# Mutating a minibinder against bacterial peptide deformylase

The binder covers the active-site cleft of bacterial peptide deformylase and the loops around it, a surface of exposed aromatic rings, acidic side chains and glycine-rich backbone. The enzyme removes the formyl group from the first methionine of newly made proteins.

Target sequence: MSVLKVVEWPAKVLETKSEEVKEFDEDLKKFVADMHETMDEAGGIGLAANQVNVAKRILTICIPWTENKYAEQEEKKEHWHDKRWTFVNPVITKKKGKFRWQEGCLSFPEVFEFVDRAEEIWVTAQDENGETFEVHANGLFAVCLQHEIDHIDGIVFINRMSRLKSTMVRKKVLKRQRLMNTEVEE

Starting binder sequence: MSPEEIDYVLDSAAEHKRRLLRQPYSPEVKRTIRRAADEMERALRDGDAAGFKAAALLFYPPV

Folding the sequences together gives this model.
């Protein structure tokens, strides 16, 4: 496995609607493994292929715990541990509810802003072997899925902010990049 | 929640914290990460489900 480069906004691929994956081969599996390692090394809990300069409908998620059920329910064992997911060709089939979360994005370093999302979503997708599955997500998992599916649709989370806030964030990101261009390479 | 599950969550959070603190974030952002991690631990041990959820979202913001 290798760590891929995470591209930052305003890279064009981040605003590109990604293409469906048609070949479920060993190259796909290697790429998915690289995405998982890249996500972990960058400190993210989600990553879309667009963020590593690949315009394909692929995303990875590692939820560090399941939906805050520790106090109330016997749940499947996987709800108590970090859960790794690979979503290929995901489609949101149903949305329910609404709530507001402070999101960050690996392609917008040091930007953390509140965004409105559906509280619950239902998603159909394929795994890296091409096997179809369905997921019902809420809480952090739902937020992460919606964020990453936006990426593969060419939508970045600043597109879901107010016009004023989006303008401020765009200026902040571009200023940071200009300053970083003058730094001595380690 | 069992002691084993609490330990798993805290161990997972500690590793994630180390990864976040290695990033070239400003001192202010790193301070927020540390505060969120401390609050997650307090909330988990106290059985404060709402406090844990709120702190965890601040702690895992890169989605």
């Amino acid at each position: 496995m290798s760590v891929l480069k995470v591209v930052e906004w305003p890279a064009k691929v981040l605003e590109t609607k990604s293409e469906e994956v048609k070949e479920f081969d060993e190259d796909l599996k290697k790429f998915v493994a690289d995405m998982h390692e890249t996500m972990d090394e960058a400190g993210g809990i989600g990553l879309a292929a667009n963020q590593v300069n690949v315009a394909k409908r692929i995303l990875t998620i590692c939820i560090p715990w399941t939906e805050n059920k520790y106090a109330e329910q016997e749940e499947k064992k996987e709800h108590w541990h970090d859960k790794r997911w690979t979503f290929v060709n995901p489609v949101i089939t149903k949305k329910k509810g609404k709530f507001r979360w402070q999101e960050g994005c690996l392609s917008f370093p040091e930007v953390f802003e509140f965004v409105d999302r559906a509280e619950e979503i239902w998603v159909t997708a394929q795994d890296e072997n091409g096997e179809t599955f369905e997921v019902h997500a809420n809480g952090l998992f739902a937020v992460c899925l919606q964020h990453e599916i936006d990426h593969i649709d060419g939508i970045v989370f600043i597109n879901r902010m107010s016009r004023l806030k989006s303008t401020m964030v765009r200026k902040k990101v571009l200023k940071r990049q200009r300053l970083m261009n003058t730094e001595v390479e380690e | 929640m069992s002691p084993e599950e609490i330990d798993y969550v805290l161990d997972s959070a500690a590793e994630h914290k180390r990864r976040l603190l290695r990033q070239p974030y400003s001192p202010e952002v790193k301070r927020t990460i540390r505060r969120a991690a401390d609050e997650m631990e307090r909330a988990l041990r106290d059985g404060d489900a709402a406090g844990f959820k709120a702190a965890a979202l601040l702690f895992y913001p890169p989605v």

The starting binder has 63 residues in three helices and their adjoining loops. Its first helix runs from the target's Trp80 to the region around Gly43, and the following loop meets the target's Glu110. Its third helix rests on the target's Trp65 and Trp101, and its C-terminal tail enters the cleft.

All structures and binding outcomes here are computed predictions, and none has been measured. Each design is made from the running best and replaces it only if predicted to bind better.

## Design 1: Y8T, R19S, A56F

Against the running best, the combination of Y8T, R19S and A56F likely loses on binding. On the binder's first helix, Tyr8 lies against the target's Trp80, His81 and Asp82, while binder Arg19 forms a salt bridge with target Asp40. On the third helix, binder Ala56 touches target Trp65.

The variant cannot be placed reliably. Threonine and serine may be too short to replace the old contacts, and phenylalanine may crowd the tryptophan, but the effects cannot be separated.

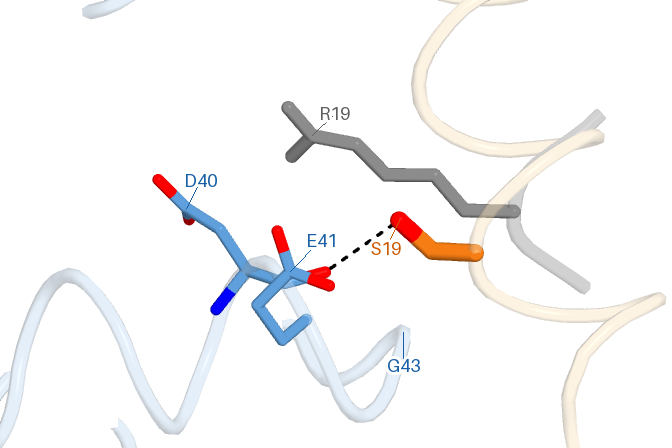
R19S near target Asp40, Glu41 and Gly43, with the old side chain gray, the new one orange and target residues blue. Dashes in these pictures mark polar contacts in a single prediction; the text counts only contacts that most of the models share.

## Design 2: V29E

For V29E, the predicted affinity flag is sharply down. Val29, on the binder's second helix, sits against target Phe112, and with glutamate there the model finds no dependable binding arrangement. A carboxylate is probably a poor partner for that nonpolar ring, particularly with the target's acidic Glu110 nearby.

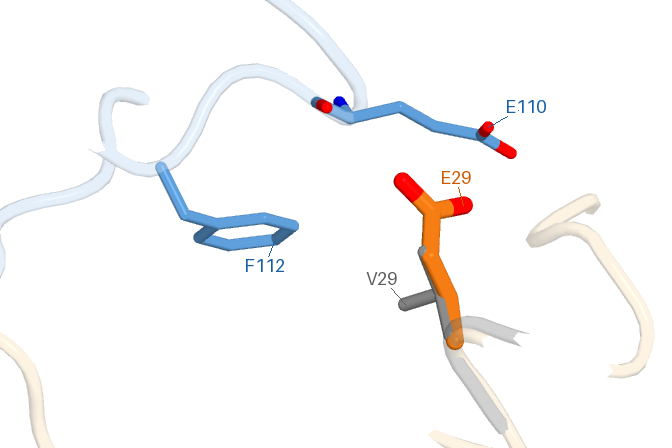
V29E near target Glu110 and Phe112, with the variant overlaid on the earlier design's pose.

## Design 3: L57R

The L57R variant is predicted to bind the target less tightly than the running best. Leu57, on the binder's third helix, makes a hydrophobic contact with target Trp101. The variant's position is too uncertain to assign contacts, but putting a charge into this nonpolar patch is a plausible cost.

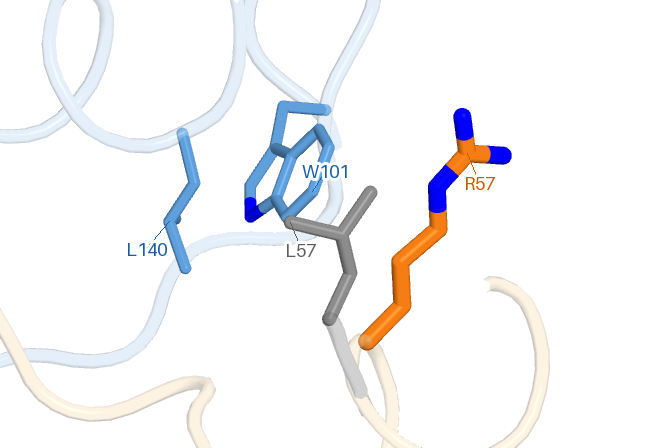
L57R beside target Trp101 and Leu140.

## Design 4: S26E

Against the running best, S26E is expected to lose on binding. Ser26, in the binder's loop after the first helix, hydrogen-bonds through its backbone to target Glu110. Glutamate could in principle keep that bond, but it brings like charges together. Repulsion remains an inference, because no trustworthy pose emerges.

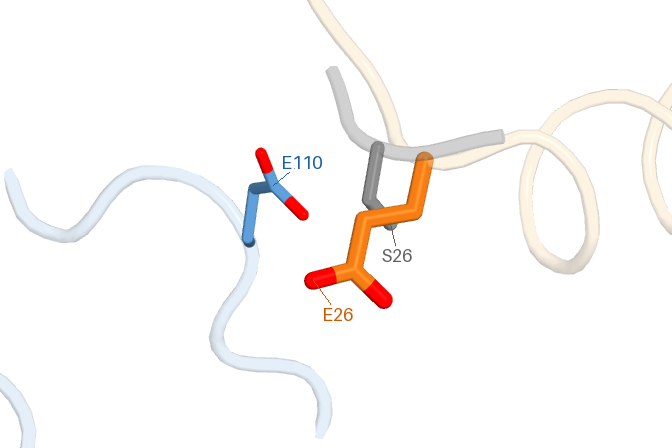
S26E beside target Glu110.

## Design 5: H16K, L44R, V63M

For H16K, L44R and V63M together, the predicted affinity flag is up. The binder's terminal Val63 sits in a pocket formed by target Ile45, Glu103, Cys144 and His147. Methionine keeps these contacts and the backbone bond to target Gly104, reaches target Val143, and adds a backbone bond to target Leu106. Its long, flexible side chain plausibly suits a site that normally receives methionine.

On the first helix, binder Lys16 keeps histidine's contact with target Gly43 and adds a hydrogen bond to its backbone. Binder position 44, on the second helix, has no lasting contact before or after. The whole binder shifts: its Met1 meets target Trp65 and its Glu5 bonds to target Thr66, while hydrogen bonds to target Asp82 and the salt bridge to target Asp40 disappear. No single mutation can take the credit, and all three are carried forward.

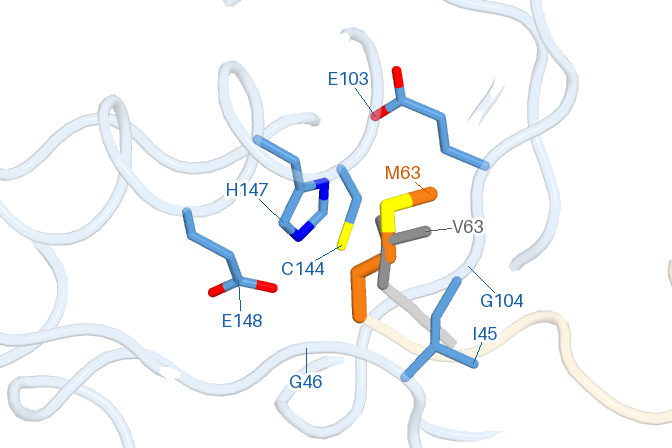
V63M among target Ile45, Glu103, Gly104, Cys144 and His147.

## Design 6: E4W, V9M, P62A

The variant with E4W, V9M and P62A is predicted to bind far less tightly than the running best. Beforehand, the binder's first helix sets Glu4 against target Trp80 and Val9 against target Pro64. In the tail, binder Pro62 touches target Leu106 and shares a backbone hydrogen bond with target Ile45.

The new complex is too uncertain to read. Alanine may loosen a tail that proline holds in shape, or the larger helix residues may fit badly.

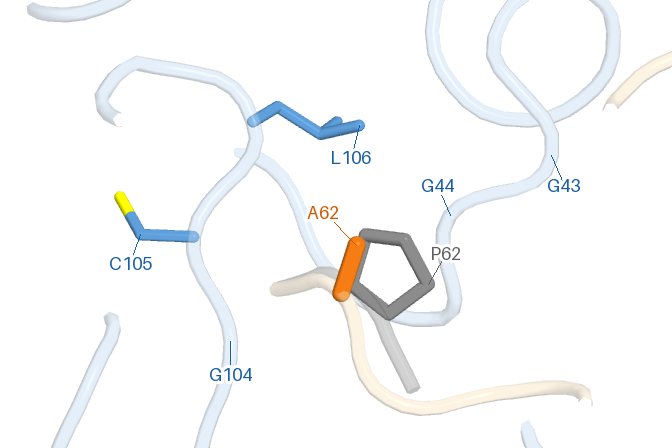
P62A near target Gly43, Gly44, Gly104, Cys105 and Leu106.

## Design 7: P24Y

Against the running best, P24Y loses heavily on predicted binding. Pro24, in the binder's loop after the first helix, touches target Met180 and bonds through its backbone to target Arg176. Tyrosine keeps both interactions, so the local contacts do not explain the loss.

Farther away, the binder gains contacts with target Pro64, Asp40 and Gly44, but its Met1 leaves target Trp65 and its Glu5 lets go of target Thr66. Proline's rigidity may help set how the first helix lies.

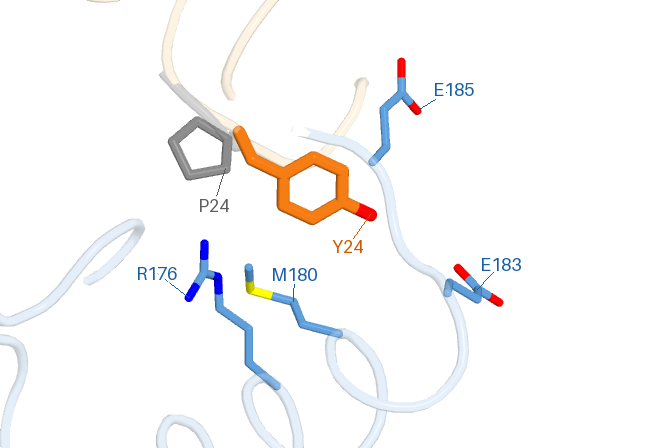
P24Y near target Arg176, Met180, Glu183 and Glu185.

## Design 8: P61Q

For P61Q, the computed affinity flag is up. Pro61, in the binder's tail, only rests against target Phe112. Glutamine keeps that contact and hydrogen-bonds to the backbone of target Gln102 and Gly104. The backbone of binder Met63 also gains bonds to target Gln51 and His147.

Unlike proline, glutamine can donate hydrogen bonds, which probably suits the exposed backbone along this edge of the cleft. P61Q joins the running best.

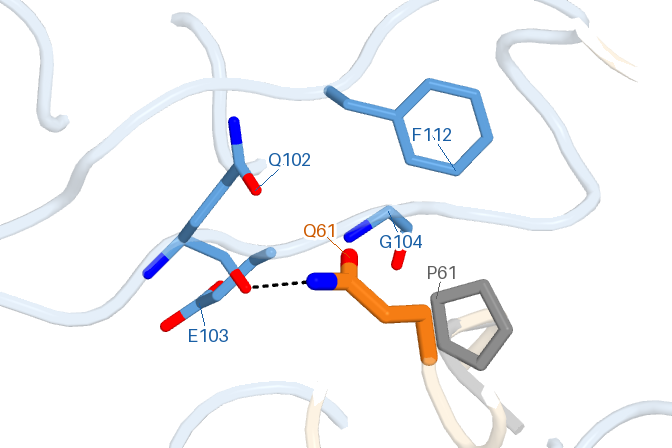
P61Q beside target Gln102, Glu103, Gly104 and Phe112.

## Design 9: E4R

The E4R variant is predicted to bind about as tightly as the running best. Binder Glu4 only grazes target Trp80 at this stage, and arginine finds no steady partner. Binder Arg19 loses its bond to the backbone of target Asp40 without evident cost. The charge at this peripheral helix position seems to matter little, and glutamate stays.

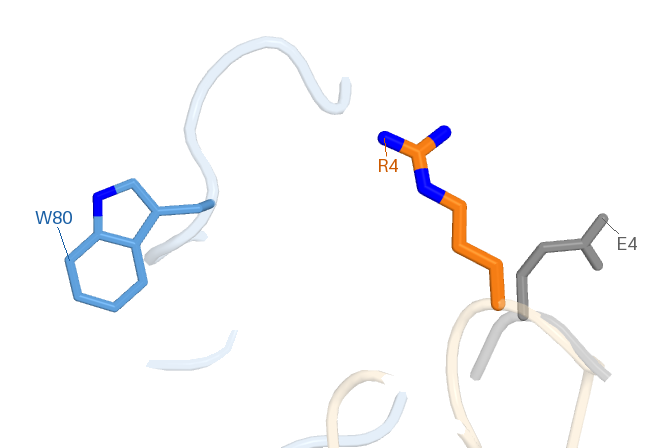
E4R near target Trp80.

## Design 10: P24I

Against the running best, P24I is expected to lose on binding. Binder Pro24 now only brushes target Glu110 and Arg176, whereas isoleucine settles against that glutamate. The neighboring binder residues Gln23 and Tyr25 gain hydrogen bonds, but binder Ser26 loses one to target Glu110, and binder Val29 leaves target Glu110 and Phe112.

Both replacements for this proline disturb contacts elsewhere, which suggests that its value lies in shaping the loop.

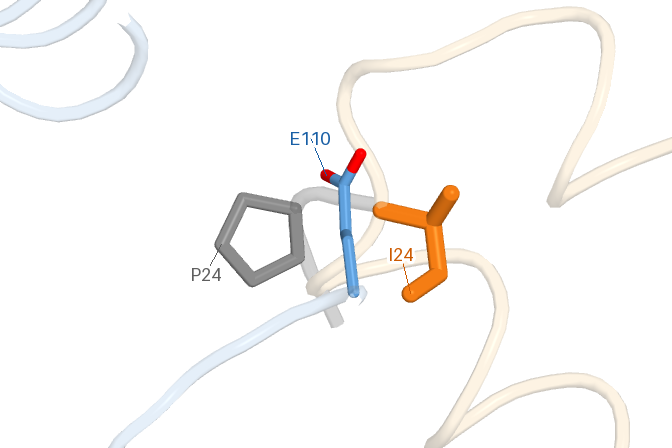
P24I beside target Glu110.

## Design 11: Y8R, K16R, M63I

For Y8R, K16R and M63I together, the predicted affinity flag is down. Binder Tyr8 contacts target Pro64 and His81, while arginine in its place holds on to nothing. Binder Arg16 preserves lysine's bond to target Gly43.

Binder Ile63 gives up methionine's pocket contacts and touches target Phe112 instead, and the rest of the tail loses contacts with target Gln102, Ile45 and Leu106. The displaced tail and the missing aromatic ring could each contribute.

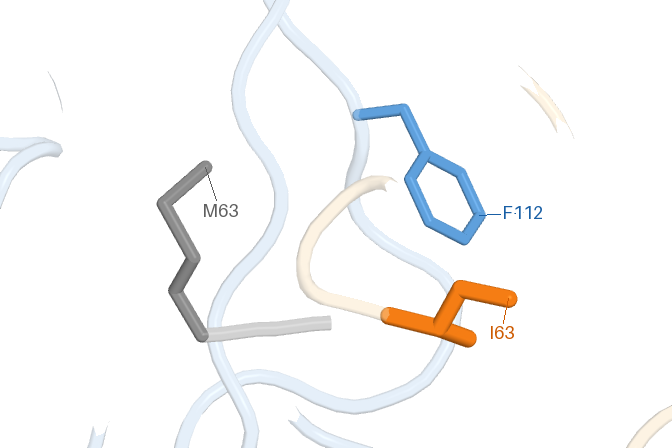
M63I near target Phe112, with the old binder overlaid on the new pose.

## Design 12: L57I

The L57I variant is predicted to bind more tightly than the running best. Binder Leu57 at this point touches target Trp65, Trp101 and Leu140, and isoleucine keeps only Trp101. Meanwhile, binder Pro62 gains contacts with target Gly44, Gly104 and Cys105.

The local contacts alone do not explain the gain. A side chain that stays hydrophobic but branches closer to the backbone may let the tail seat more closely. L57I is carried forward.

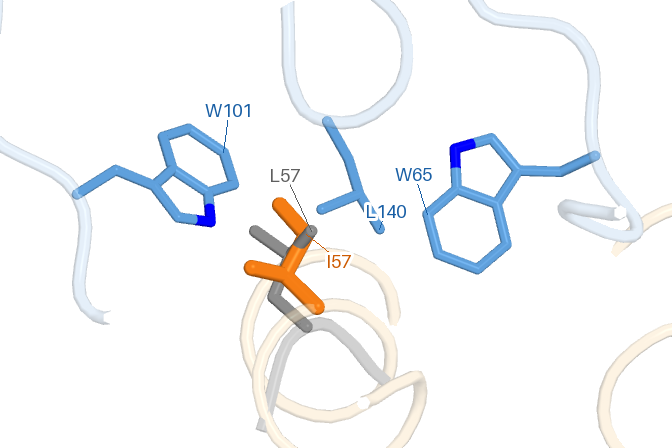
L57I among target Trp65, Trp101 and Leu140.

## Design 13: Y25H

Against the running best, Y25H is predicted to lose by a wide margin. The binder's loop residue Tyr25 leans on target Pro109, while histidine merely skims target Glu110. Binder Gln23 gains a hydrogen bond, but the binder's Val29, Lys53 and Pro62 lose their packing with target Phe112, Trp65 and Gly44, respectively. The smaller, more polar ring probably anchors the loop less well.

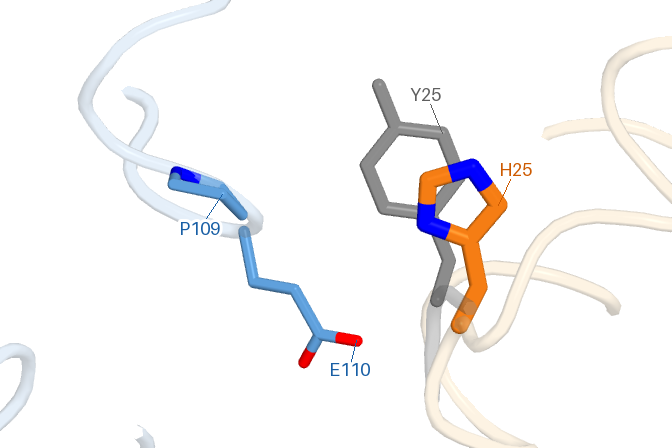
Y25H beside target Pro109 and Glu110.

## Design 14: V9L

For V9L, the modelled affinity flag is far down. Valine and leucine at this first-helix position both touch target Pro64 and Trp65. With leucine, however, binder Tyr8 leaves target Pro64, binder Lys53 leaves target Trp65, and binder Gln61 loses its bond to target Gly104.

The extra bulk may push neighboring residues off the surface. This fits the loss in the design containing V9M, although that mutation is not tested alone.

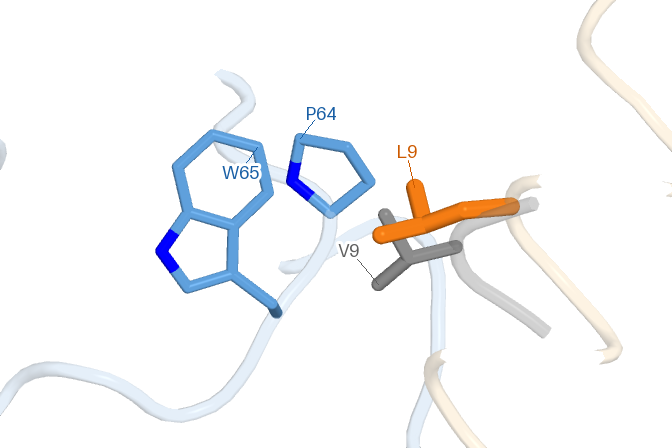
V9L beside target Pro64 and Trp65.

## Design 15: E4M, I57L, M63L

The variant with E4M, I57L and M63L is predicted to bind much less tightly than the running best. Binder Met4 touches target Trp80 as glutamate does. I57L restores contact with target Trp65 but reverses a favorable mutation. Binder Leu63 stays in the pocket, yet lacks methionine's contact with target Val143 and its backbone's bond to target His147.

Elsewhere, the binder gains contacts with target Gly43 and Arg176 and loses others with target Asp40, Phe112 and Gly104. Shallower filling of the pocket may add to the cost of the reversal.

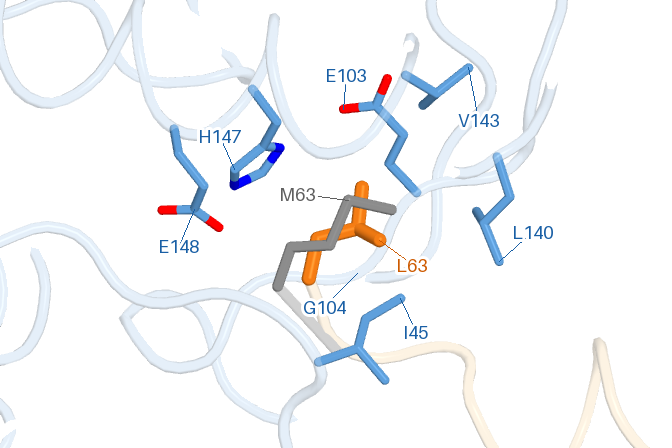
M63L among target Ile45, Glu103, Gly104, Val143 and His147.

## The resulting binder

The overall best is design 12, which carries H16K, L44R, L57I, P61Q and V63M. It is predicted to bind far better than the starting binder, and its interface is modelled with confidence.

Final binder sequence: MSPEEIDYVLDSAAEKKRRLLRQPYSPEVKRTIRRAADEMERARRDGDAAGFKAAAILFYQPM

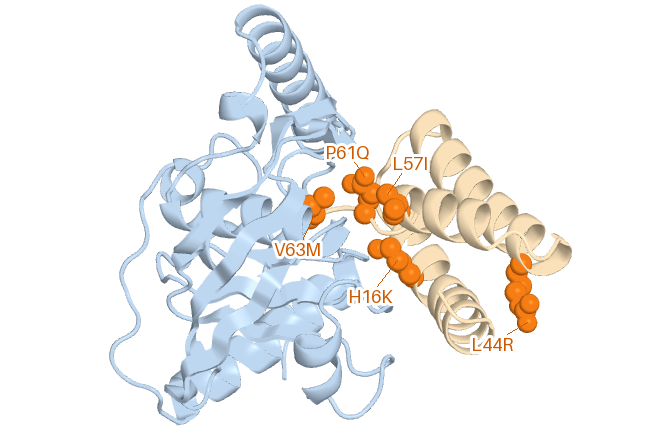
The whole final complex, with the target pale blue, the binder pale orange and side chains that differ from the start as orange spheres.

## What this target wants from a binder

The predictions favor a tail seated in the cleft and hydrogen-bonded to the target's backbone. Binder Gln61 supplies an amide for target Gln102 and Gly104, binder Pro62 fits between the glycine-containing loops, and binder Met63 reaches target Val143. Glutamine is supported by a single mutation, whereas the case for proline and methionine rests on combined ones.

Around the cleft, the predictions favor nonpolar side chains of closely matched shape. These are binder Val9 on target Pro64 and Trp65, binder Ile57 on target Trp101, binder Tyr25 on target Pro109, and binder Val29 on target Phe112. Proline is preferred at binder position 24, probably for loop shape. The binder's Tyr8, Lys16 and Arg19 add aromatic and polar contacts whose separate worth is untested, while its position 4 tolerates a charge reversal.

The predictions argue against placing charges on target Phe112 or Trp101, adding an acid beside target Glu110, enlarging binder Val9, or trading binder Tyr25 for a smaller polar ring. A mutation that keeps or adds a local contact can still lower predicted affinity, so each is best judged across the whole interface.